Sequence changes in an antibody Fv designed against a Sinorhizobium HTH psq-type protein

The target is an HTH psq-type domain-containing protein from Sinorhizobium, and the sequence used may represent one domain of it. The site combines helical surfaces bearing both positive and negative charges with a proline-rich loop toward the C terminus.

Target sequence: MPMPNDVAEIASMIRRLEETGMSRKAIAEGANVGASAITRIMLGDAKSPSFRVVNSIKRFYGETFPNADPPQQRFAPGCAPRAGR

Starting Fv: VH: EVQLVQSGAEVKKPGASVKVSCKASGYSFTSYILHWVRQAPGQGLEWIGGIVIKIGNKVYRRKFQGRVTMTADTSTSTVYMELSSLRSEDTAVYYCARISRYLVFDVWGQGTLVTVSS VL: DVQVTQSPSSLSASVGDRVTITCRSSQSLLDFLGINLLSWYLHKPGKAPQLLIYEASNRASGVPDRFSGSGSGTDFTLTISSLQPEDFATYYCMQSGSGTFTFGQGTKVEIK

The two are predicted to dock like this:
Amino acid sequence: MPMPNDVAEIASMIRRLEETGMSRKAIAEGANVGASAITRIMLGDAKSPSFRVVNSIKRFYGETFPNADPPQQRFAPGCAPRAGR
Amino acid sequence: EVQLVQSGAEVKKPGASVKVSCKASGYSFTSYILHWVRQAPGQGLEWIGGIVIKIGNKVYRRKFQGRVTMTADTSTSTVYMELSSLRSEDTAVYYCARISRYLVFDVWGQGTLVTVSS
Amino acid sequence: DVQVTQSPSSLSASVGDRVTITCRSSQSLLDFLGINLLSWYLHKPGKAPQLLIYEASNRASGVPDRFSGSGSGTDFTLTISSLQPEDFATYYCMQSGSGTFTFGQGTKVEIK
């Protein structure tokens, strides 16, 4: 039960793509999926999206946000050195 | 080292335009999104808008629609923000900042002071 | 647009004090996965802002552990457990889940 379902994960990815200024039409085009599929996911009209739709959205999300590393910040002098690569 | 380096301070008259540059280094330029945030004297931080480098898609806060244009030059890893029809209330320090999939600004430029005065 | 409001607008504190700053959103900031899309920044005069906390409670890598974030939905808190001289700054919360990015008005922390 604690694991998010694939639909909620995909909906979160679509929302984050929208935060970059993309319309749902642009997201559908970039992911090469039907615009209606995006709309149904976001409205919560819960169906089991095909593996192709899910993977296409994940691919496009990964292309837009390829770096998954947690945010890093260099802090003020006298603090511990930054952790990082 | 990941860095965003901005162009120098500008002094402009009302009605003019200003174009601020933000040069990225130390990471894959097209793999991130760049946004702009400003702070007027005595005021808080204010988001302006941003550009998805890879596809050229842009988002502008409604208040700036029609006065702001953001562009990117991948050959120089540089983003530009142009603000037109300047007013005295546009006097501010303008920052570029990188946004991640976490929807936060994790790397910031040093800021560019734009002063609008007659 | 989603509004975020900080409290207090300013405070004075001594080195070693615990400082608490609150941020209230006009709408829930939970996303579809129950993640709060709220972040905290530190801003010193003449410097660029610095990210402290993302997703309400996660410290950005390299941020000292005296900074912690808490809260969910509409009510959020930044806590500095033992204020240091370098913590003199203005602190901002920011929401990022509504198609725009909205900063709070800021909280100025002054060191006595």

Binder residues are marked HC (heavy chain) or LC (light chain), and unmarked residues belong to the target. Numbering is sequential along each chain and follows no antibody scheme. All structures and binding effects are computed estimates that await experimental confirmation. Each round modifies the incumbent, the best design up to that point.

Round 1 combines HC Y102R, LC S96V and LC S98I, a set predicted to disfavor binding. In CDR-H3, HC Y102 hydrogen-bonds to the A68 backbone and lies against P70 and P71, whereas arginine trades these contacts for a salt bridge with D69. In CDR-L3, LC V96 and LC I98 add packing on E19 and R15, respectively, but LC L51 and LC Y54 lose P71. The new contacts may not repay the lost proline packing.

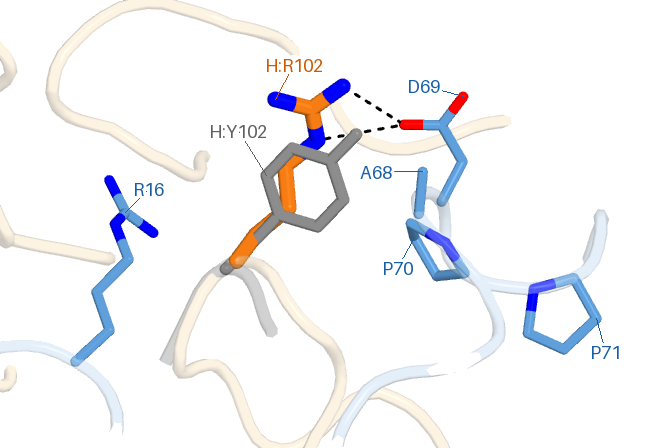
HC Y102R near A68, D69, P70 and P71, with the old side chain gray, the new one orange and target residues blue. The close-ups each come from a single predicted structure, whose polar contacts are dashed; the text goes by what most predictions agree on, which may be fewer bonds.

For HC R101E with LC G97R in round 2, predicted affinity is sharply down. HC R101 rests against Y61, F65 and A68 and hydrogen-bonds to the F65 backbone, while LC G97 only grazes R15 and E19. The variant cannot be placed reliably. Glutamate's inability to donate a side-chain hydrogen bond is one possible cause, and crowding by the new arginine is another.

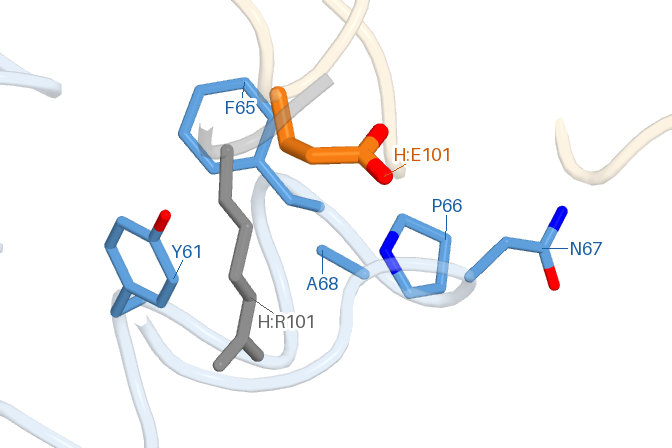
HC R101E beside Y61, F65 and A68.

With HC S31Y, LC L33I and LC F101I introduced in round 3, predicted affinity falls. In the incumbent, HC S31 meets P66, LC L33 lies along A8, E9 and S12, and LC F101 brushes E19. No dependable model of the new complex emerges, so contacts do not explain the decline.

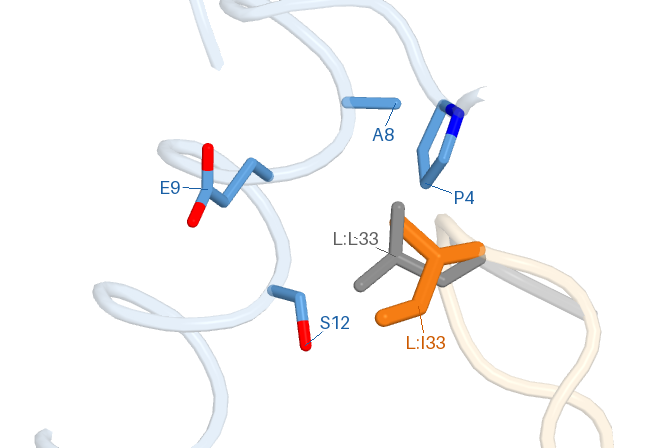
LC L33I overlaid on the earlier design's pose, near A8, E9 and S12.

After HC I33R, LC S96N and LC S98R in round 4, the binder is expected to bind far more loosely. HC I33 sits against T20 and F65, and both light-chain serines face E19. The new arrangement is uncertain, but a charged arginine plausibly fits poorly where isoleucine covers a largely nonpolar patch.

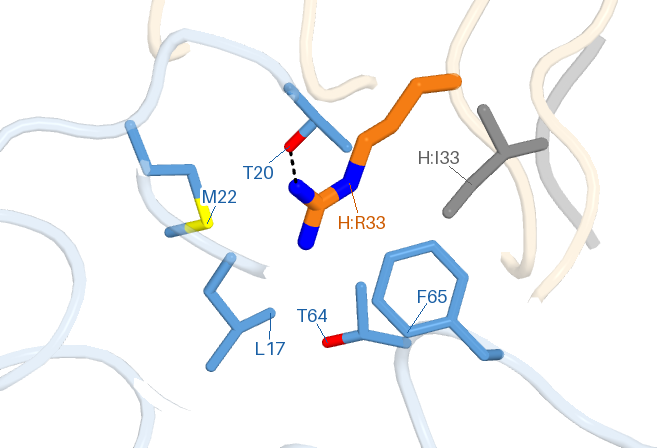
HC I33R beside T20, M22 and F65.

Taken together, LC Y54D, LC S96G and LC S98D in round 5 are predicted to disfavor binding strongly. The framework residue LC Y54 contacts P71, and the LC S98 backbone hydrogen-bonds to E19. Removing an aromatic ring from the proline and adding an acid near E19 could both be costly, although the variant yields no reliable geometry. The starting design remains the incumbent.

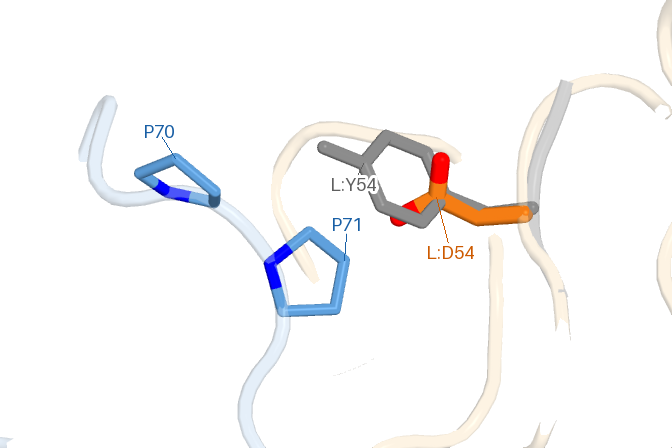
LC Y54D overlaid on the earlier design's pose, near P70 and P71.

Round 6 pairs LC L33D with LC F101A, and predicted affinity is up. In CDR-L1, leucine packing on A8, E9 and S12 gives way to an aspartate that hydrogen-bonds to S12 and forms a salt bridge with R15. LC A101 makes no persistent contact. Elsewhere, HC S31 and HC Y32 gain hydrogen bonds to the E63 and T64 backbones, while some contacts lapse, including LC D31 with S12. An acid seems well matched to this polar, basic part of the helix, though its effect cannot be separated from that of LC F101A. Both replacements carry forward.

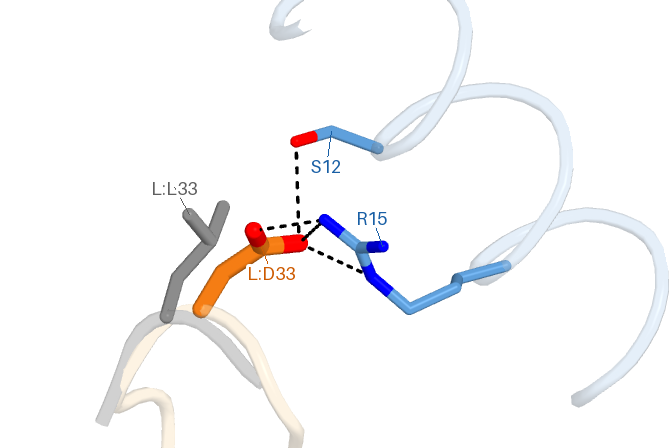
LC L33D near S12 and R15, with the earlier binder overlaid on the new pose.

With HC I99N and HC V104F introduced in round 7, computed affinity falls steeply. Within CDR-H3, HC I99 lightly touches F65 and HC V104 rests on P71. Added polarity near F65 or excess bulk at P71 might be responsible, but the modelled complex is too uncertain to tell.

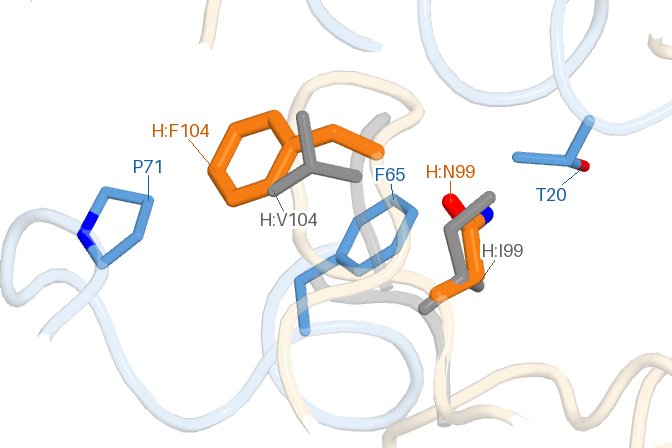
HC I99N and HC V104F overlaid on the earlier design's pose, near T20, F65 and P71.

After HC Y32L and HC S100V in round 8, the binder is predicted to bind much more weakly. HC Y32 pairs backbone to backbone with T64 and packs against P66, while HC S100 is at the edge of F65. The variant has no well-defined placement. Leucine could in principle keep the backbone bond, so altered side-chain shape is a plausible cause.

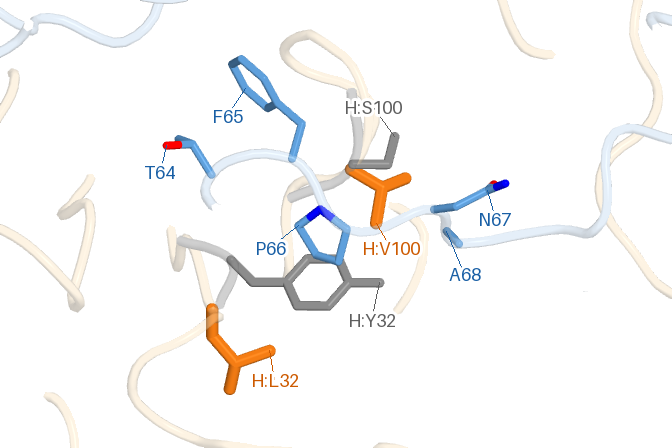
HC Y32L and HC S100V beside T64, F65 and P66.

As a group, HC Y32D, HC Y102L and LC R59K in round 9 are computed to disfavor binding heavily. LC R59 has no lasting target contact, but the tyrosines cover P66 and the stretch from A68 to P71. Although the new contacts cannot be assigned, the result is consistent with a need for aromatic rings, which generally pack well against proline.

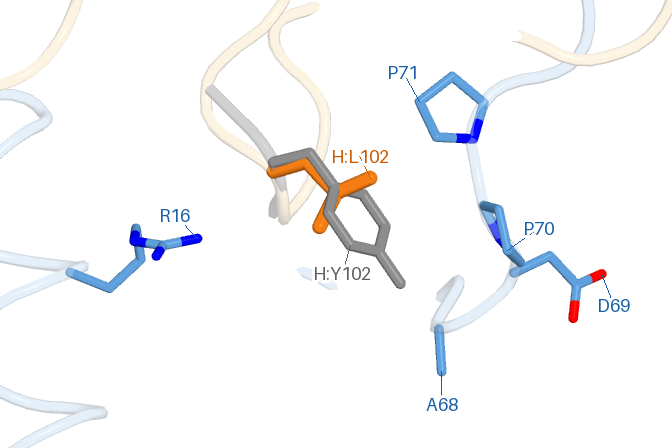
HC Y102L overlaid on the earlier design's pose, near A68, D69, P70 and P71.

For HC I99F, HC Y102F and LC D31G in round 10, predicted affinity is far down. HC F102 keeps the ring but lacks the hydroxyl that bonds to A68. Glycine removes the LC D31 salt bridge with R16, along with its like-charge approach to E19, and HC F99 adds bulk near F65. Without a trustworthy pose, the loss cannot be apportioned.

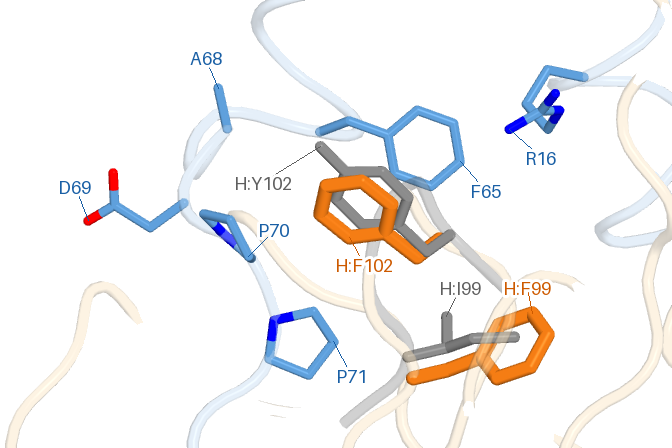
HC Y102F and HC I99F near F65, A68, P70 and P71.

With HC N57D, HC L103K and LC L37F introduced in round 11, modelled affinity drops sharply. HC L103 lies against R16 and E19, LC L37 also meets E19, and HC N57 skims G21, M22 and A26. The variant's position is unresolved, so repulsion between lysine and R16, or crowding around E19, remains conjecture.

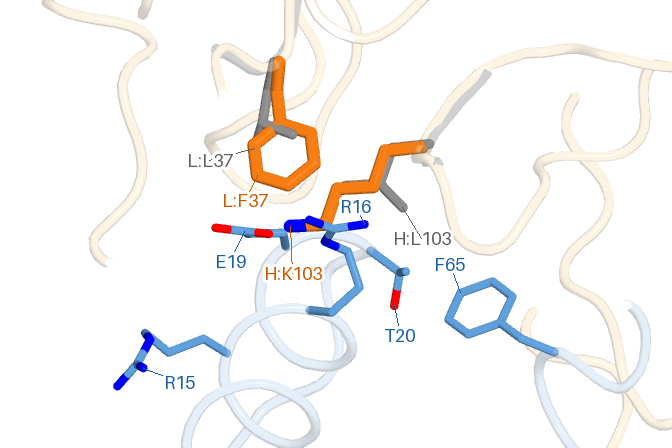
HC L103K and LC L37F overlaid on the earlier design's pose, near R15, R16 and E19.

After HC Y102M, LC Y54M and LC R59Q in round 12, the binder is expected to bind more loosely. The pose shifts, leaving HC M102 in marginal contact with R16 and both new light-chain residues without a steady partner. HC V104 also loses P71, although the LC S98 backbone regains its bond to E19. Flexible methionines apparently hold the proline-rich loop less well than tyrosines. The round 6 design stays the incumbent.

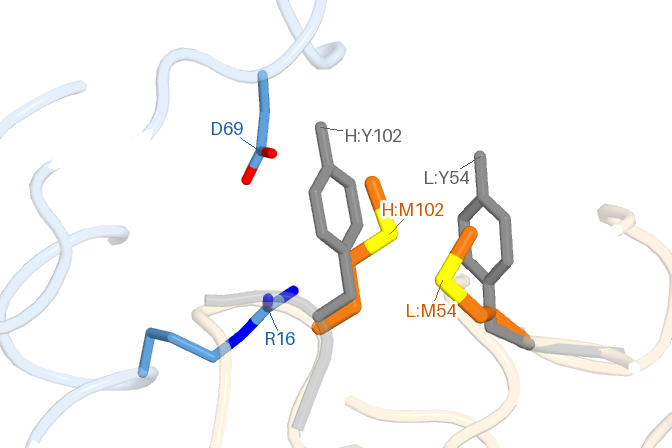
HC Y102M and LC Y54M with R16 and D69, the earlier binder overlaid on the new pose.

Taken together, HC R101Q, LC D31N and LC F32D in round 13 are predicted to favor binding. HC Q101 retains the backbone bond to R16 and the packing on F65. Its side chain hydrogen-bonds to Y61 and the A68 backbone, where arginine reached the F65 and N67 backbones. LC N31 gives up the R16 salt bridge but turns a like-charge encounter with E19 into a hydrogen bond. LC D32 stays against R15, now joined in that packing by LC D33. Better charge matching may explain the gain, though no replacement is isolated. All three carry forward.

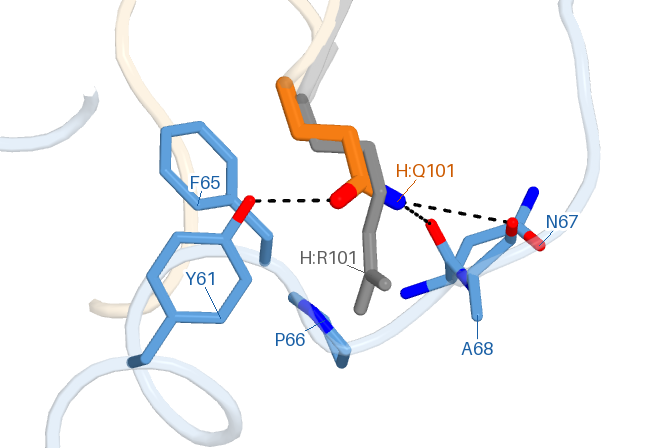
HC R101Q beside Y61, F65, N67 and A68.

Round 14 pairs HC V52F with HC Q101D, and predicted affinity is steeply down. In a shifted pose, HC F52 packs against T20, G21 and M22, a patch that valine scarcely reached, while HC K54 loses its packing on E63. HC D101 keeps R16, Y61 and F65 but no longer bonds to the A68 backbone. Together with round 2, this suggests that HC position 101 suits a hydrogen-bond donor better than an acid, although the bulkier HC F52 could also be responsible.

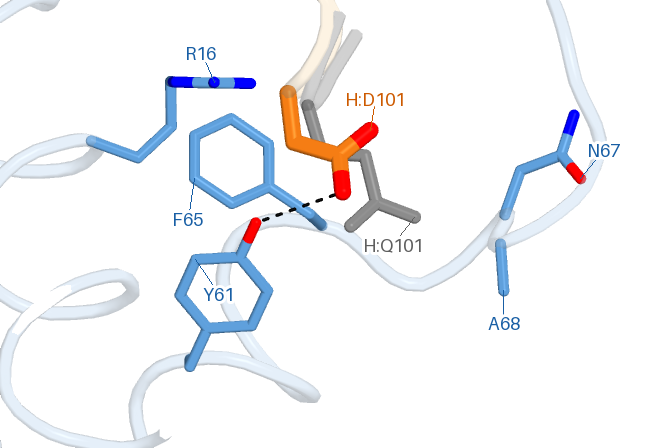
HC Q101D beside R16, Y61, F65 and A68.

With HC N57S, HC S100T and HC L103A introduced in round 15, predicted affinity rises. HC S57 loses the bond to the G21 backbone, HC T100 only grazes T20 and F65, and HC A103 keeps E19 while releasing R16. The HC Q101 bond to Y61 and the LC G99 bond to E19 also disappear. The gains lie in CDR-H1, where HC H35 bonds to the T20 backbone, HC Y32 reaches F65, and HC I33 moves from T20 to M22. The replaced residues' own contacts do not explain the improvement, which may reflect better seating of that loop. This variant becomes the incumbent.

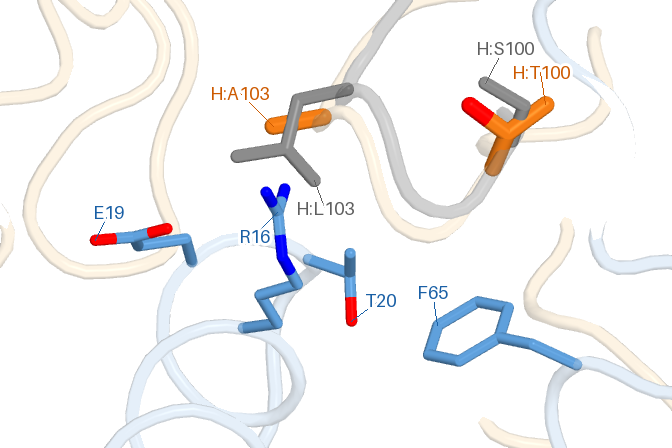
HC L103A and HC S100T near R16, E19, T20 and F65.

After HC S57L, HC Y102V and LC D32L in round 16, the binder is predicted to bind far more loosely. HC L57 settles against A26, and LC L32 still meets R15, though without a complementary charge. HC V102 retains P71 but loses P70 and the A68 hydrogen bond. HC I33, HC K54 and HC V59 also lose packing on F65, F60 and G21, respectively. Losing the tyrosine is again a plausible contributor.

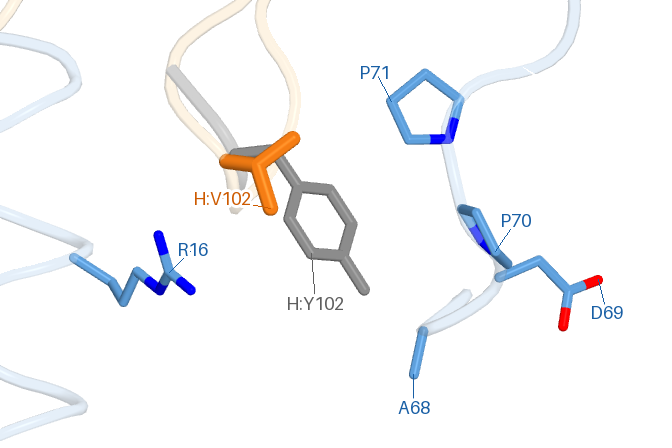
HC Y102V near A68, D69, P70 and P71.

The best design overall is that of round 15, which has a confidently modelled interface and is predicted to bind far better than the start. It carries HC N57S, HC S100T, HC R101Q, HC L103A, LC D31N, LC F32D, LC L33D and LC F101A.

Final Fv: VH: EVQLVQSGAEVKKPGASVKVSCKASGYSFTSYILHWVRQAPGQGLEWIGGIVIKIGSKVYRRKFQGRVTMTADTSTSTVYMELSSLRSEDTAVYYCARITQYAVFDVWGQGTLVTVSS VL: DVQVTQSPSSLSASVGDRVTITCRSSQSLLNDDGINLLSWYLHKPGKAPQLLIYEASNRASGVPDRFSGSGSGTDFTLTISSLQPEDFATYYCMQSGSGTATFGQGTKVEIK

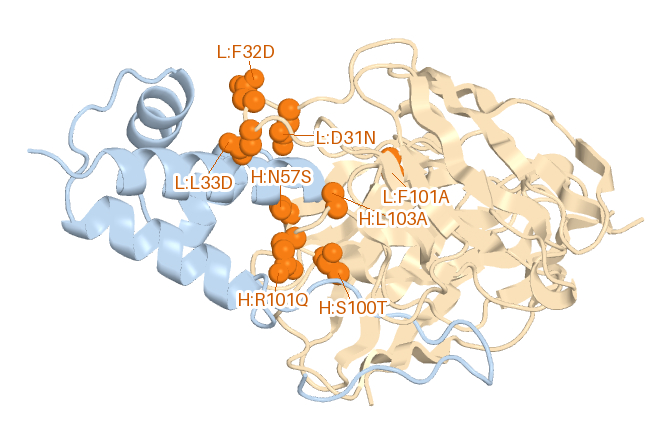
The final complex, with the target pale blue, the binder pale orange and side chains that differ from the start as orange spheres.

Against this target, the predictions favor aromatic rings on the prolines: HC Y32 at P66, LC Y54 at P71, and HC Y102 at P70 and P71 with its hydroxyl bonded to A68. They favor nonpolar packing by HC I33 on M22 and F65, and a hydrogen-bond donor such as HC Q101 facing the loop backbone. On the charged helix, the preferred combination has acids at LC 32 and LC 33 beside R15, a neutral amide at LC 31 beside E19, and a small residue at HC 103, with LC E55 pairing with R16. The model also holds the target's tail through the LC S61 backbone and through LC L42, LC L52, LC P64 and LC F67 around F75, positions that no round varies.

The predictions disfavor designs that replace those tyrosines, put an acid at HC 101, add positive charge at HC 33 or HC 103, or place phenylalanine at HC 52 or HC 104. Every round changes several residues, so these preferences are inferred from combinations. The most consistent is to keep HC Y102, since every variant lacking it is predicted to bind less well than its incumbent.